Biochemist: The target is an acyl-CoA thioesterase from Flavobacteriales, with this sequence: MNYTSDKIKVRYNETDQMGIVHHSNYLKFFELARIEWLEKLNMPYEEIESNNIILPVVKCELKFIKPLIFGDIFFIKVFCSKKPTSTIEFTYEIFNDKNEITTEGKTSLAFVDSLTRKPLRCPNMIGKLFE

The starting antibody Fv is: VH: QVQLTESGPGLVAPSQSLSITCTVSGFSLTSADVHWVRQPPGKGLEWLVVIWGTGKAYYNSALKSRLSISKDNSKSQVFLKMNSLQTDDTAMYYCARLNQGNYWGQGTTLTVSS VL: DIELTQSPATLSVTPGDSVSLSCRASQSIRRYVHWYQQKSHESPRLLIKYANELESGIPSRFSGSGSGTDFTLSINSVETEDFGMYFCQQDLTYPFTFGGGTKLEIK

Predicted complex (target, then binder):
């Protein structure tokens, strides 16, 4: 089960003085892509948060294969291949407009009650999406 | 249970336009992508178009000028419109959900003939 | 657009034979290739996803391999129910595309 983002253009403020995307911006690209996917699954972050559930990132991994530079066009593949438990794990692959892989990524997010700040098991409303 | 069912006119004359309908059940059109794929008699599969839950669409490059896709979320229906029909548009037309599982309708035959 | 070329066009075999079907992409698609079976008068049936992942309910005599541009569907000890058409399909990027198919027929 996977998601393909729309084409995205690298903006000036996402790059360093050499025009190369700063590594920290890849986590923002991943976040936008997973939020878009949840919206397509009819589970927007607004609905998750209205049920007092927040999803902090507890682990991330990145592998840089080929740089993205200012003005590049790219798209993101997002996967959730494991059934969520106390965490949900997303994997990411970024491709340029020549369909060359540039970046691999992984984020693990915990389910947390926003009022009590206690950890949760994956809520049924989310777990059903990735069965 | 997830189900997709195609319906269309069956027989159409060349140069006309038509609409083929995919009716879905067991899922919401707001949360899933629906694809159209056709198969001419005795030939392979040709991907035509997808419509996202958001309404965004992506088209087969060769057919883009003649195809449009739309949907009615409340009626659980996806509509494929094809203009300027020719005899080589004769095919079985499938709607499918290719992600979030893999589900195909049984198809509907379109014959384009005088 | 990414073109998928399947070979051979037809394979004639006896039940019990083992076979391999080829799919070649015009550019790298990494693991974004899926294999379908289609029997006469039926809708396509997914067999293998992401090059090598067996779909639930598909017999283990089916397997997939390859990455990048060259992919193989293997059937170990063909059974009579396996005769039909086989298609590869890519979903790396739009437009999605199918290969031309391989017909597996009884010798």
């Amino acid at each position: 089960m996977n998601y393909t983002s729309d084409k995205i253009k690298v903006r000036y403020n996402e790059t360093d003085q050499m025009g190369i995307v700063h590594h920290s911006n890849y986590l923002k690209f991943f976040e936008l892509a997973r939020i878009e996917w949840l919206e397509k699954l009819n589970m927007p972050y607004e609905e998750i948060e209205s049920n007092n559930i927040i999803l902090p990132v507890v682990k991330c991994e990145l592998k840089f294969i080929k740089p993205l530079i200012f003005g590049d066009i790219f798209f993101i593949k997002v996967f959730c291949s494991k059934k969520p438990t106390s965490t949900i794990e997303f994997t990411y692959e970024i491709f340029n407009d020549k369909n060359e892989i540039t970046t691999e990524g992984k984020t693990s997010l915990a389910f947390v009650d926003s009022l009590t700040r206690k950890p949760l098991r994956c809520p049924n409303m989310i777990g059903k999406l990735f069965e | 249970q997830v189900q997709l069912t195609e319906s269309g006119p069956g027989l159409v004359a060349p140069s006309q336009s038509l609409s083929i309908t995919c009716t879905v059940s067991g899922f919401s059109l707001t949360s899933a992508d629906v694809h159209w794929v056709r198969q001419p008699p005795g030939k392979g599969l040709e991907w035509l178009v997808v419509i996202w839950g958001t309404g965004k669409a992506y088209y087969n490059s060769a057919l883009k000028s003649r195809l449009s896709i739309s949907k009615d979320n409340s009626k659980s229906q996806v509509f494929l419109k094809m203009n300027s029909l020719q005899t080589d548009d004769t095919a079985m037309y499938y709607c499918a959900r290719l992600n979030q599982g893999n589900y195909w309708g049984q198809g509907t035959t379109l014959t384009v003939s005088s | 657009d990414i073109e998928l070329t399947q070979s051979p066009a037809t394979l004639s075999v006896t039940p019990g034979d083992s076979v391999s079907l080829s799919c070649r992409a015009s550019q790298s698609i990494r693991r974004y290739v899926h294999w379908y079976q289609q029997k006469s008068h039926e809708s396509p049936r997914l067999l293998i996803k992401y090059a090598n992942e067996l779909e639930s309910g598909i017999p283990s005599r089916f397997s997939g391999s390859g990455s990048g541009t060259d992919f193989t569907l293997s059937i170990n000890s063909v059974e009579t129910e396996d005769f039909g058409m086989y298609f590869c399909q890519q979903d790396l990027t739009y437009p999605f595309t199918f290969g031309g198919g391989t017909k597996l027929e009884i010798k």

Structural biologist: All the structures and effects on binding here are computed by a model, not measured.

Biochemist: Numbering sequentially along each chain, what does heavy-chain T54N do? That CDR-H2 threonine only grazes target K40.

Structural biologist: The mutant ranks far better than the start and becomes the best design so far. N54 lies against target E39 and K40 and hydrogen bonds to the backbone of E39, while the backbones of heavy-chain G53 and N54 bond to that of K40. These links probably anchor the loop well enough to outweigh the lost salt bridges from heavy-chain D33 to target K40 and heavy-chain K56 to target D6.

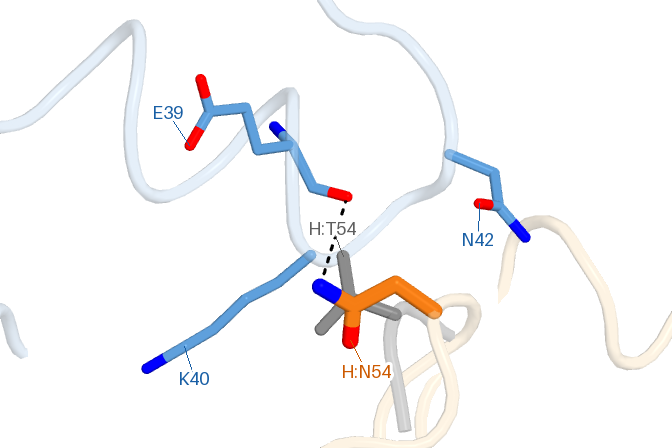
Heavy-chain T54N near target E39, K40 and N42, with the old side chain gray (overlaid on the new pose), the new one orange and target residues blue. These views use one predicted model apiece and draw its polar contacts as dashes; a bond that most other predictions lack is treated as absent in the text.

Biochemist: Keeping N54, what about heavy-chain G53Y? The glycine hydrogen bonds through its backbone to target K40 and N42.

Structural biologist: This one ranks better and is carried forward. The pose shifts, and Y53 rests against target Y3 and K40, hydrogen bonding to Y3. Heavy-chain D33 regains its salt bridge with K40, and heavy-chain S31 bonds to the K40 backbone. Heavy-chain W52 moves off those two target residues toward D6. The tyrosine likely helps by offering both a broad ring and a polar tip.

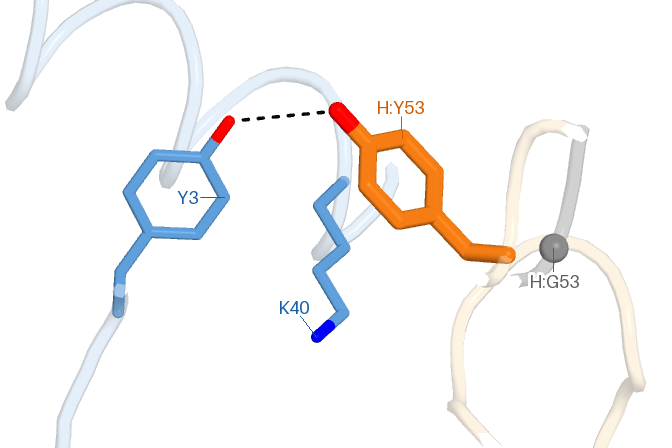
Heavy-chain G53Y with target Y3 and K40, the old binder overlaid on the new pose.

Biochemist: Heavy-chain S31Y replaces that CDR-H1 serine, the one bonded to the backbone of target K40. How does it fare?

Structural biologist: It is expected to be a weaker binder, so S31 stays. Y31 touches target K40 and N42, but heavy-chain Y53 leaves target Y3 for hydrogen bonds to E36 and E39. The added bulk seems to disturb an arrangement that suited the small serine.

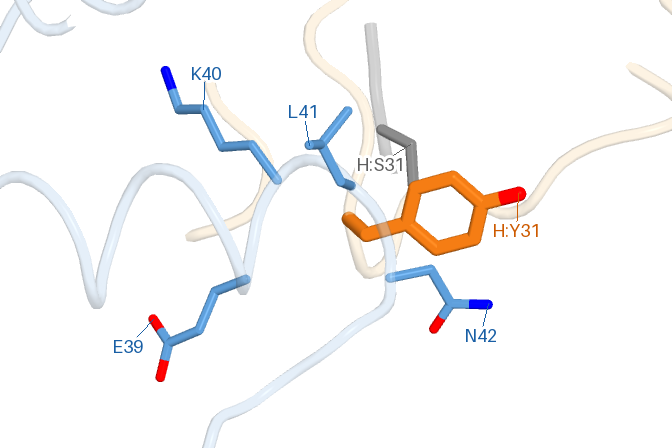
Heavy-chain S31Y beside target E39, K40, L41 and N42.

Biochemist: In the best design so far, heavy-chain K56 of CDR-H2 lies against target D6 and forms a salt bridge with it. What happens with K56A?

Structural biologist: The mutant ranks worse. Alanine makes no lasting contact, and the pose shifts so that heavy-chain D33 pairs with target K7 instead of K40. The lysine's reach and charge may help hold the loop over D6.

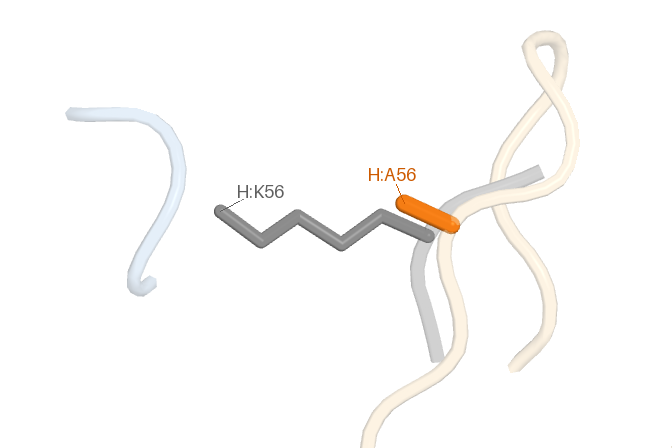
Heavy-chain K56A with the old binder overlaid on the new pose and no target residue near enough to draw.

Biochemist: And heavy-chain D33G, in CDR-H1, where the aspartate pairs with target K40?

Structural biologist: That ranks far worse. The model cannot place the antibody with confidence, so there are no new contacts to interpret. Losing the negative charge opposite K40 is a plausible cause.

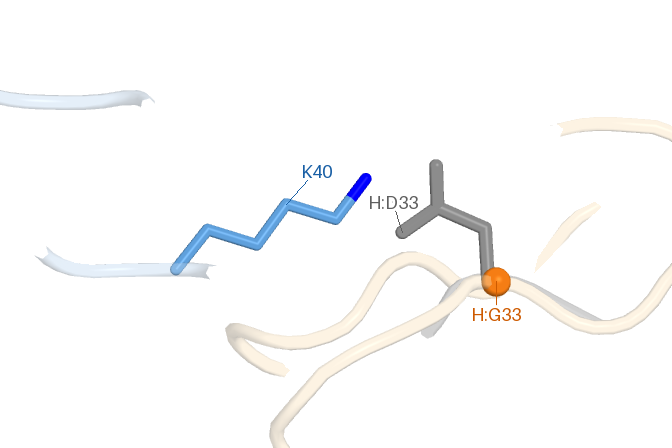
Heavy-chain D33G laid onto the earlier pose, with target K40.

Biochemist: Heavy-chain Y53 touches target Y3 and K40 and hydrogen bonds to Y3. What does Y53K give?

Structural biologist: A much weaker binder is expected. In a shifted pose, K53 forms a salt bridge with target D6 and touches K7, while heavy-chain S31 and D33 both let go of K40. The new charge pair apparently cannot replace a ring spanning Y3 and K40.

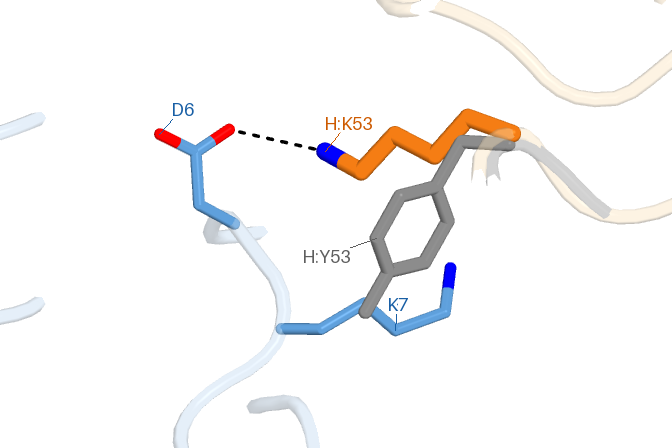
Heavy-chain Y53K with target D6 and K7, the old binder overlaid on the new pose.

Biochemist: What about light-chain Y32I? This CDR-L1 tyrosine sits against target K77, F79, E93 and F95, with a hydrogen bond to E93.

Structural biologist: It ranks far below the best design so far, and no reliable pose emerges. Those target residues lie on strands and present a mix of hydrophobic and charged groups. Isoleucine is hydrophobic, but it probably misses the flat ring and hydroxyl that let tyrosine serve both.

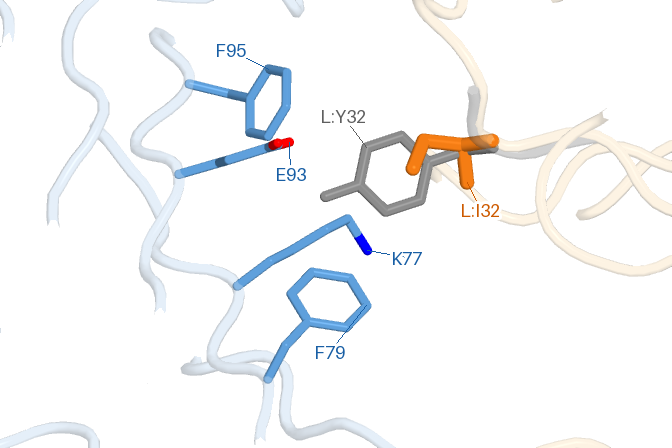
Light-chain Y32I laid onto the earlier pose, with target K77, F79, E93 and F95.

Biochemist: Heavy-chain D33S puts a small polar residue in place of the salt bridge partner of target K40. What is the prediction?

Structural biologist: It ranks far worse. The antibody docks differently, and S33 has no stable contact. Since neither glycine nor serine can stand in for aspartate, the carboxylate itself seems to matter.

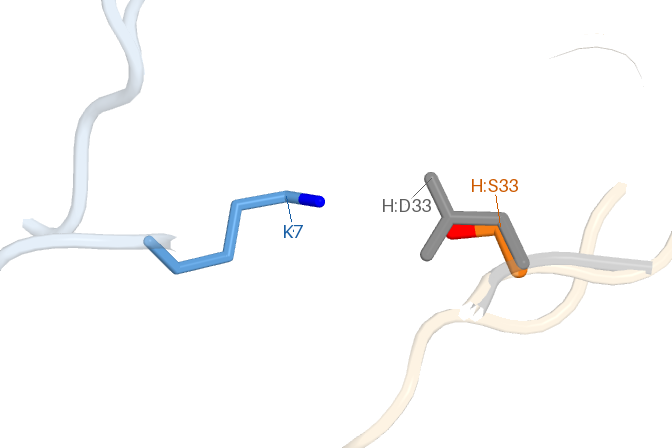
Heavy-chain D33S with target K7, the old binder overlaid on the new pose.

Biochemist: In CDR-L3, light-chain L92 leans on target F95, and its backbone hydrogen bonds to target K77. How does L92F do?

Structural biologist: We would expect a far weaker binder. The docking is too uncertain to show why, though a rigid ring may not fit where leucine does.

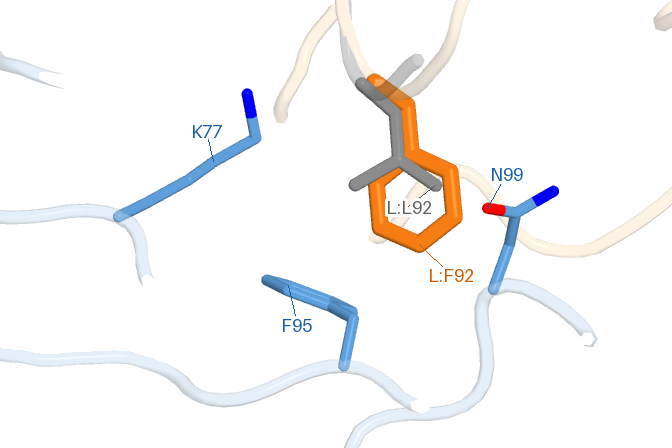
Light-chain L92F laid onto the earlier pose, with target K77, F95 and N99.

Biochemist: Its neighbor, light-chain D91, also bonds to target K77 through its backbone. What comes of D91Q?

Structural biologist: This mutant ranks much worse. The binding arrangement changes, leaving Q91 without a consistent contact. Glutamine has the same backbone, so the original bond does not explain the result. The aspartate might support the loop's shape or complement the nearby lysine's charge.

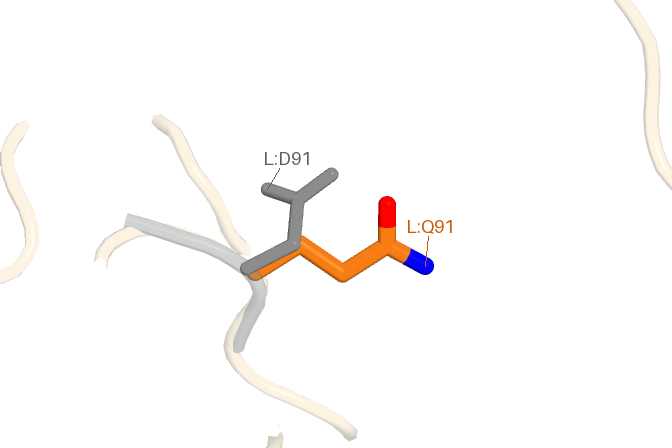
Light-chain D91Q with the old binder overlaid on the new pose and no target residue near enough to draw.

Biochemist: Heavy-chain N99, in CDR-H3, hydrogen bonds to the backbone of target N2. What about N99R?

Structural biologist: It is expected to bind far more weakly. The antibody adopts another pose, in which R99 touches target F75 and hydrogen bonds to the target's own N99. A long, charged side chain may be hard to accommodate in the original position.

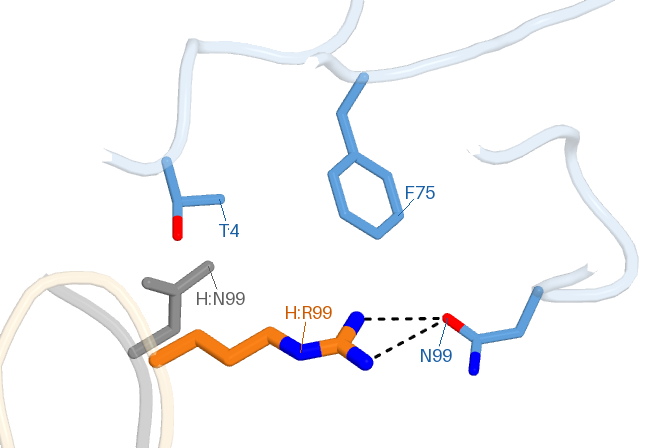
Heavy-chain N99R with target T4, F75 and N99, the old binder overlaid on the new pose.

Biochemist: What if light-chain L92, with its contacts to target F95 and K77, undergoes the substitution L92Y?

Structural biologist: The ranking is far worse. Y92 touches target F95 and I101, but its backbone bonds to target N99 instead of K77. The pose shifts, and heavy-chain S31 and D33 lose target K40. As with phenylalanine, the ring may be too large, and here the disruption reaches the other chain.

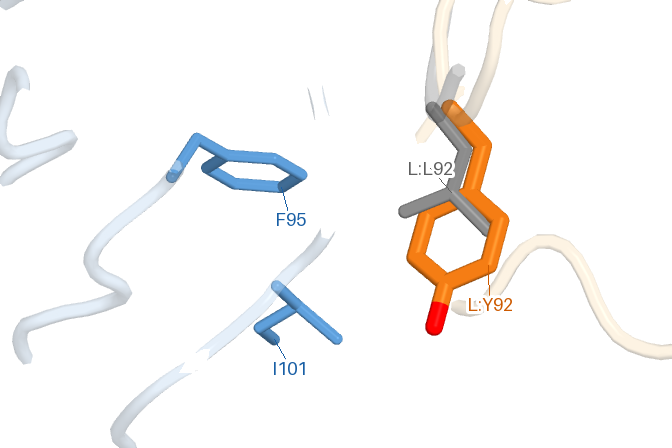
Light-chain L92Y with target F95 and I101, the old binder overlaid on the new pose.

Biochemist: And light-chain L92I, which puts an isomer of leucine at that spot by target F95 and K77?

Structural biologist: It too ranks far worse. I92 keeps the backbone bond but leans on K77 rather than F95. The pose moves, and heavy-chain Y58 loses its hydrogen bond to target D6. Taken together, the three substitutions suggest that leucine's particular shape matters, beyond being hydrophobic.

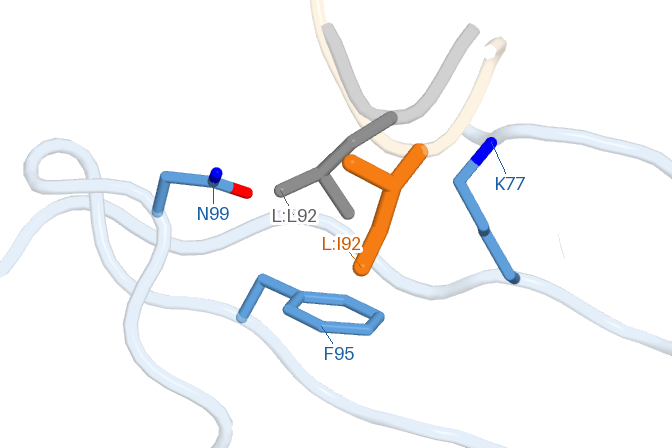
Light-chain L92I beside target K77, F95 and N99.

Biochemist: The best design so far still carries only heavy-chain T54N and G53Y. Its heavy-chain W52, in CDR-H2, rests on target S5 and D6. What does W52R do?

Structural biologist: It is expected to be a stronger binder and becomes the best design so far. R52 lies along target D6, forms a salt bridge with it and hydrogen bonds to the backbone of target T4. Heavy-chain N54 also bonds to D6, while heavy-chain K56 loses its salt bridge and heavy-chain N99 its bond to target N2. Arginine probably suits this polar, acidic stretch better than tryptophan does.

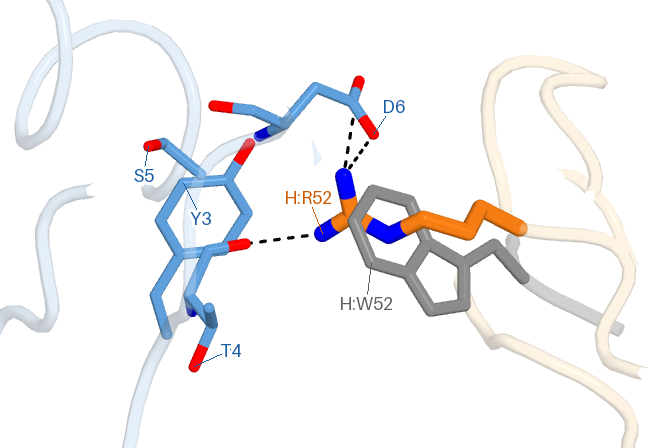
Heavy-chain W52R beside target Y3, T4, S5 and D6.

Biochemist: With R52 in place, what about the reversion heavy-chain Y53G? The tyrosine still touches target Y3 and K40 and bonds to Y3.

Structural biologist: That ranks far worse, so Y53 is kept. Glycine holds no contact, and heavy-chain R52 stops lying along target D6 and comes close to target K40, another positive charge. Besides making its own contacts, the ring may keep those charges apart.

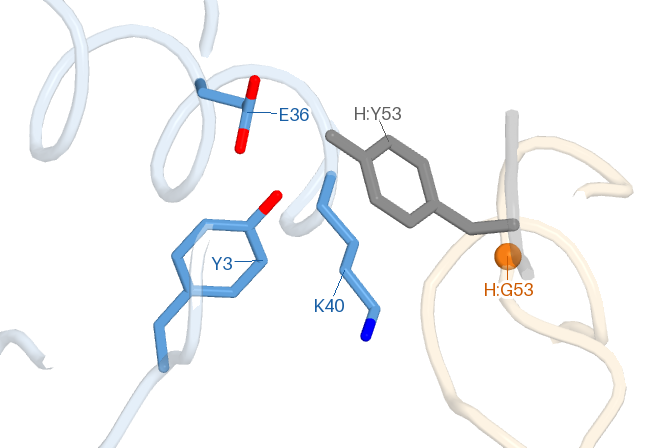
Heavy-chain Y53G beside target Y3, E36 and K40.

Biochemist: Which design comes out best overall?

Structural biologist: The one with heavy-chain W52R, G53Y and T54N, all in CDR-H2. It ranks far better than the start and has a confidently predicted interface. Its sequence is: VH: QVQLTESGPGLVAPSQSLSITCTVSGFSLTSADVHWVRQPPGKGLEWLVVIRYNGKAYYNSALKSRLSISKDNSKSQVFLKMNSLQTDDTAMYYCARLNQGNYWGQGTTLTVSS VL: DIELTQSPATLSVTPGDSVSLSCRASQSIRRYVHWYQQKSHESPRLLIKYANELESGIPSRFSGSGSGTDFTLSINSVETEDFGMYFCQQDLTYPFTFGGGTKLEIK

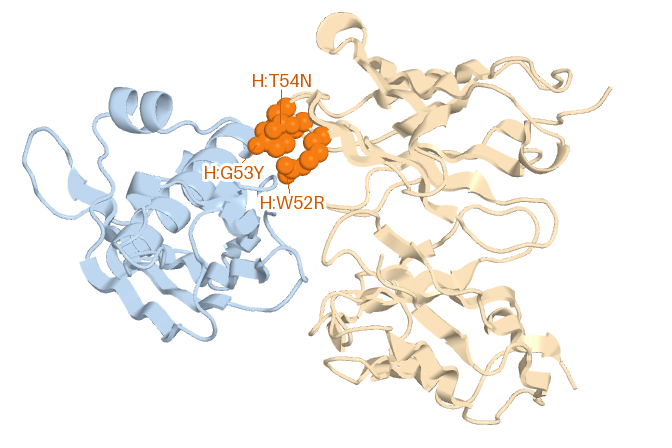
The final complex, with the target pale blue, the binder pale orange and side chains that differ from the start as orange spheres.

Biochemist: So what does this target want from a binder?

Structural biologist: Around target D6, the predictions favor positive charge and hydrogen bond donors, supplied by heavy-chain R52, N54, K56 and Y58. At target K40, they favor an acidic partner, heavy-chain D33, with a small serine at heavy-chain 31 bonding to the backbone. A tyrosine at heavy-chain 53 links K40 with target Y3.

On the target's strands, they favor light-chain Y32 across K77, F79 and F95, with a hydrogen bond to E93. Light-chain D91 and L92 hold K77 through their backbones, yet their side chains also appear to matter, with leucine preferred against F95. Light-chain R30 and R31 pair with target E93, and R30 with E104 too, though neither arginine is varied here.

The predictions argue against removing the charge at heavy-chain 33, trimming heavy-chain K56, giving up the ring at heavy-chain 53 or light-chain 32, adding bulk at heavy-chain 31 or 99, and reshaping light-chain 91 or 92. A new contact is seldom favored when it pulls the antibody out of its pose.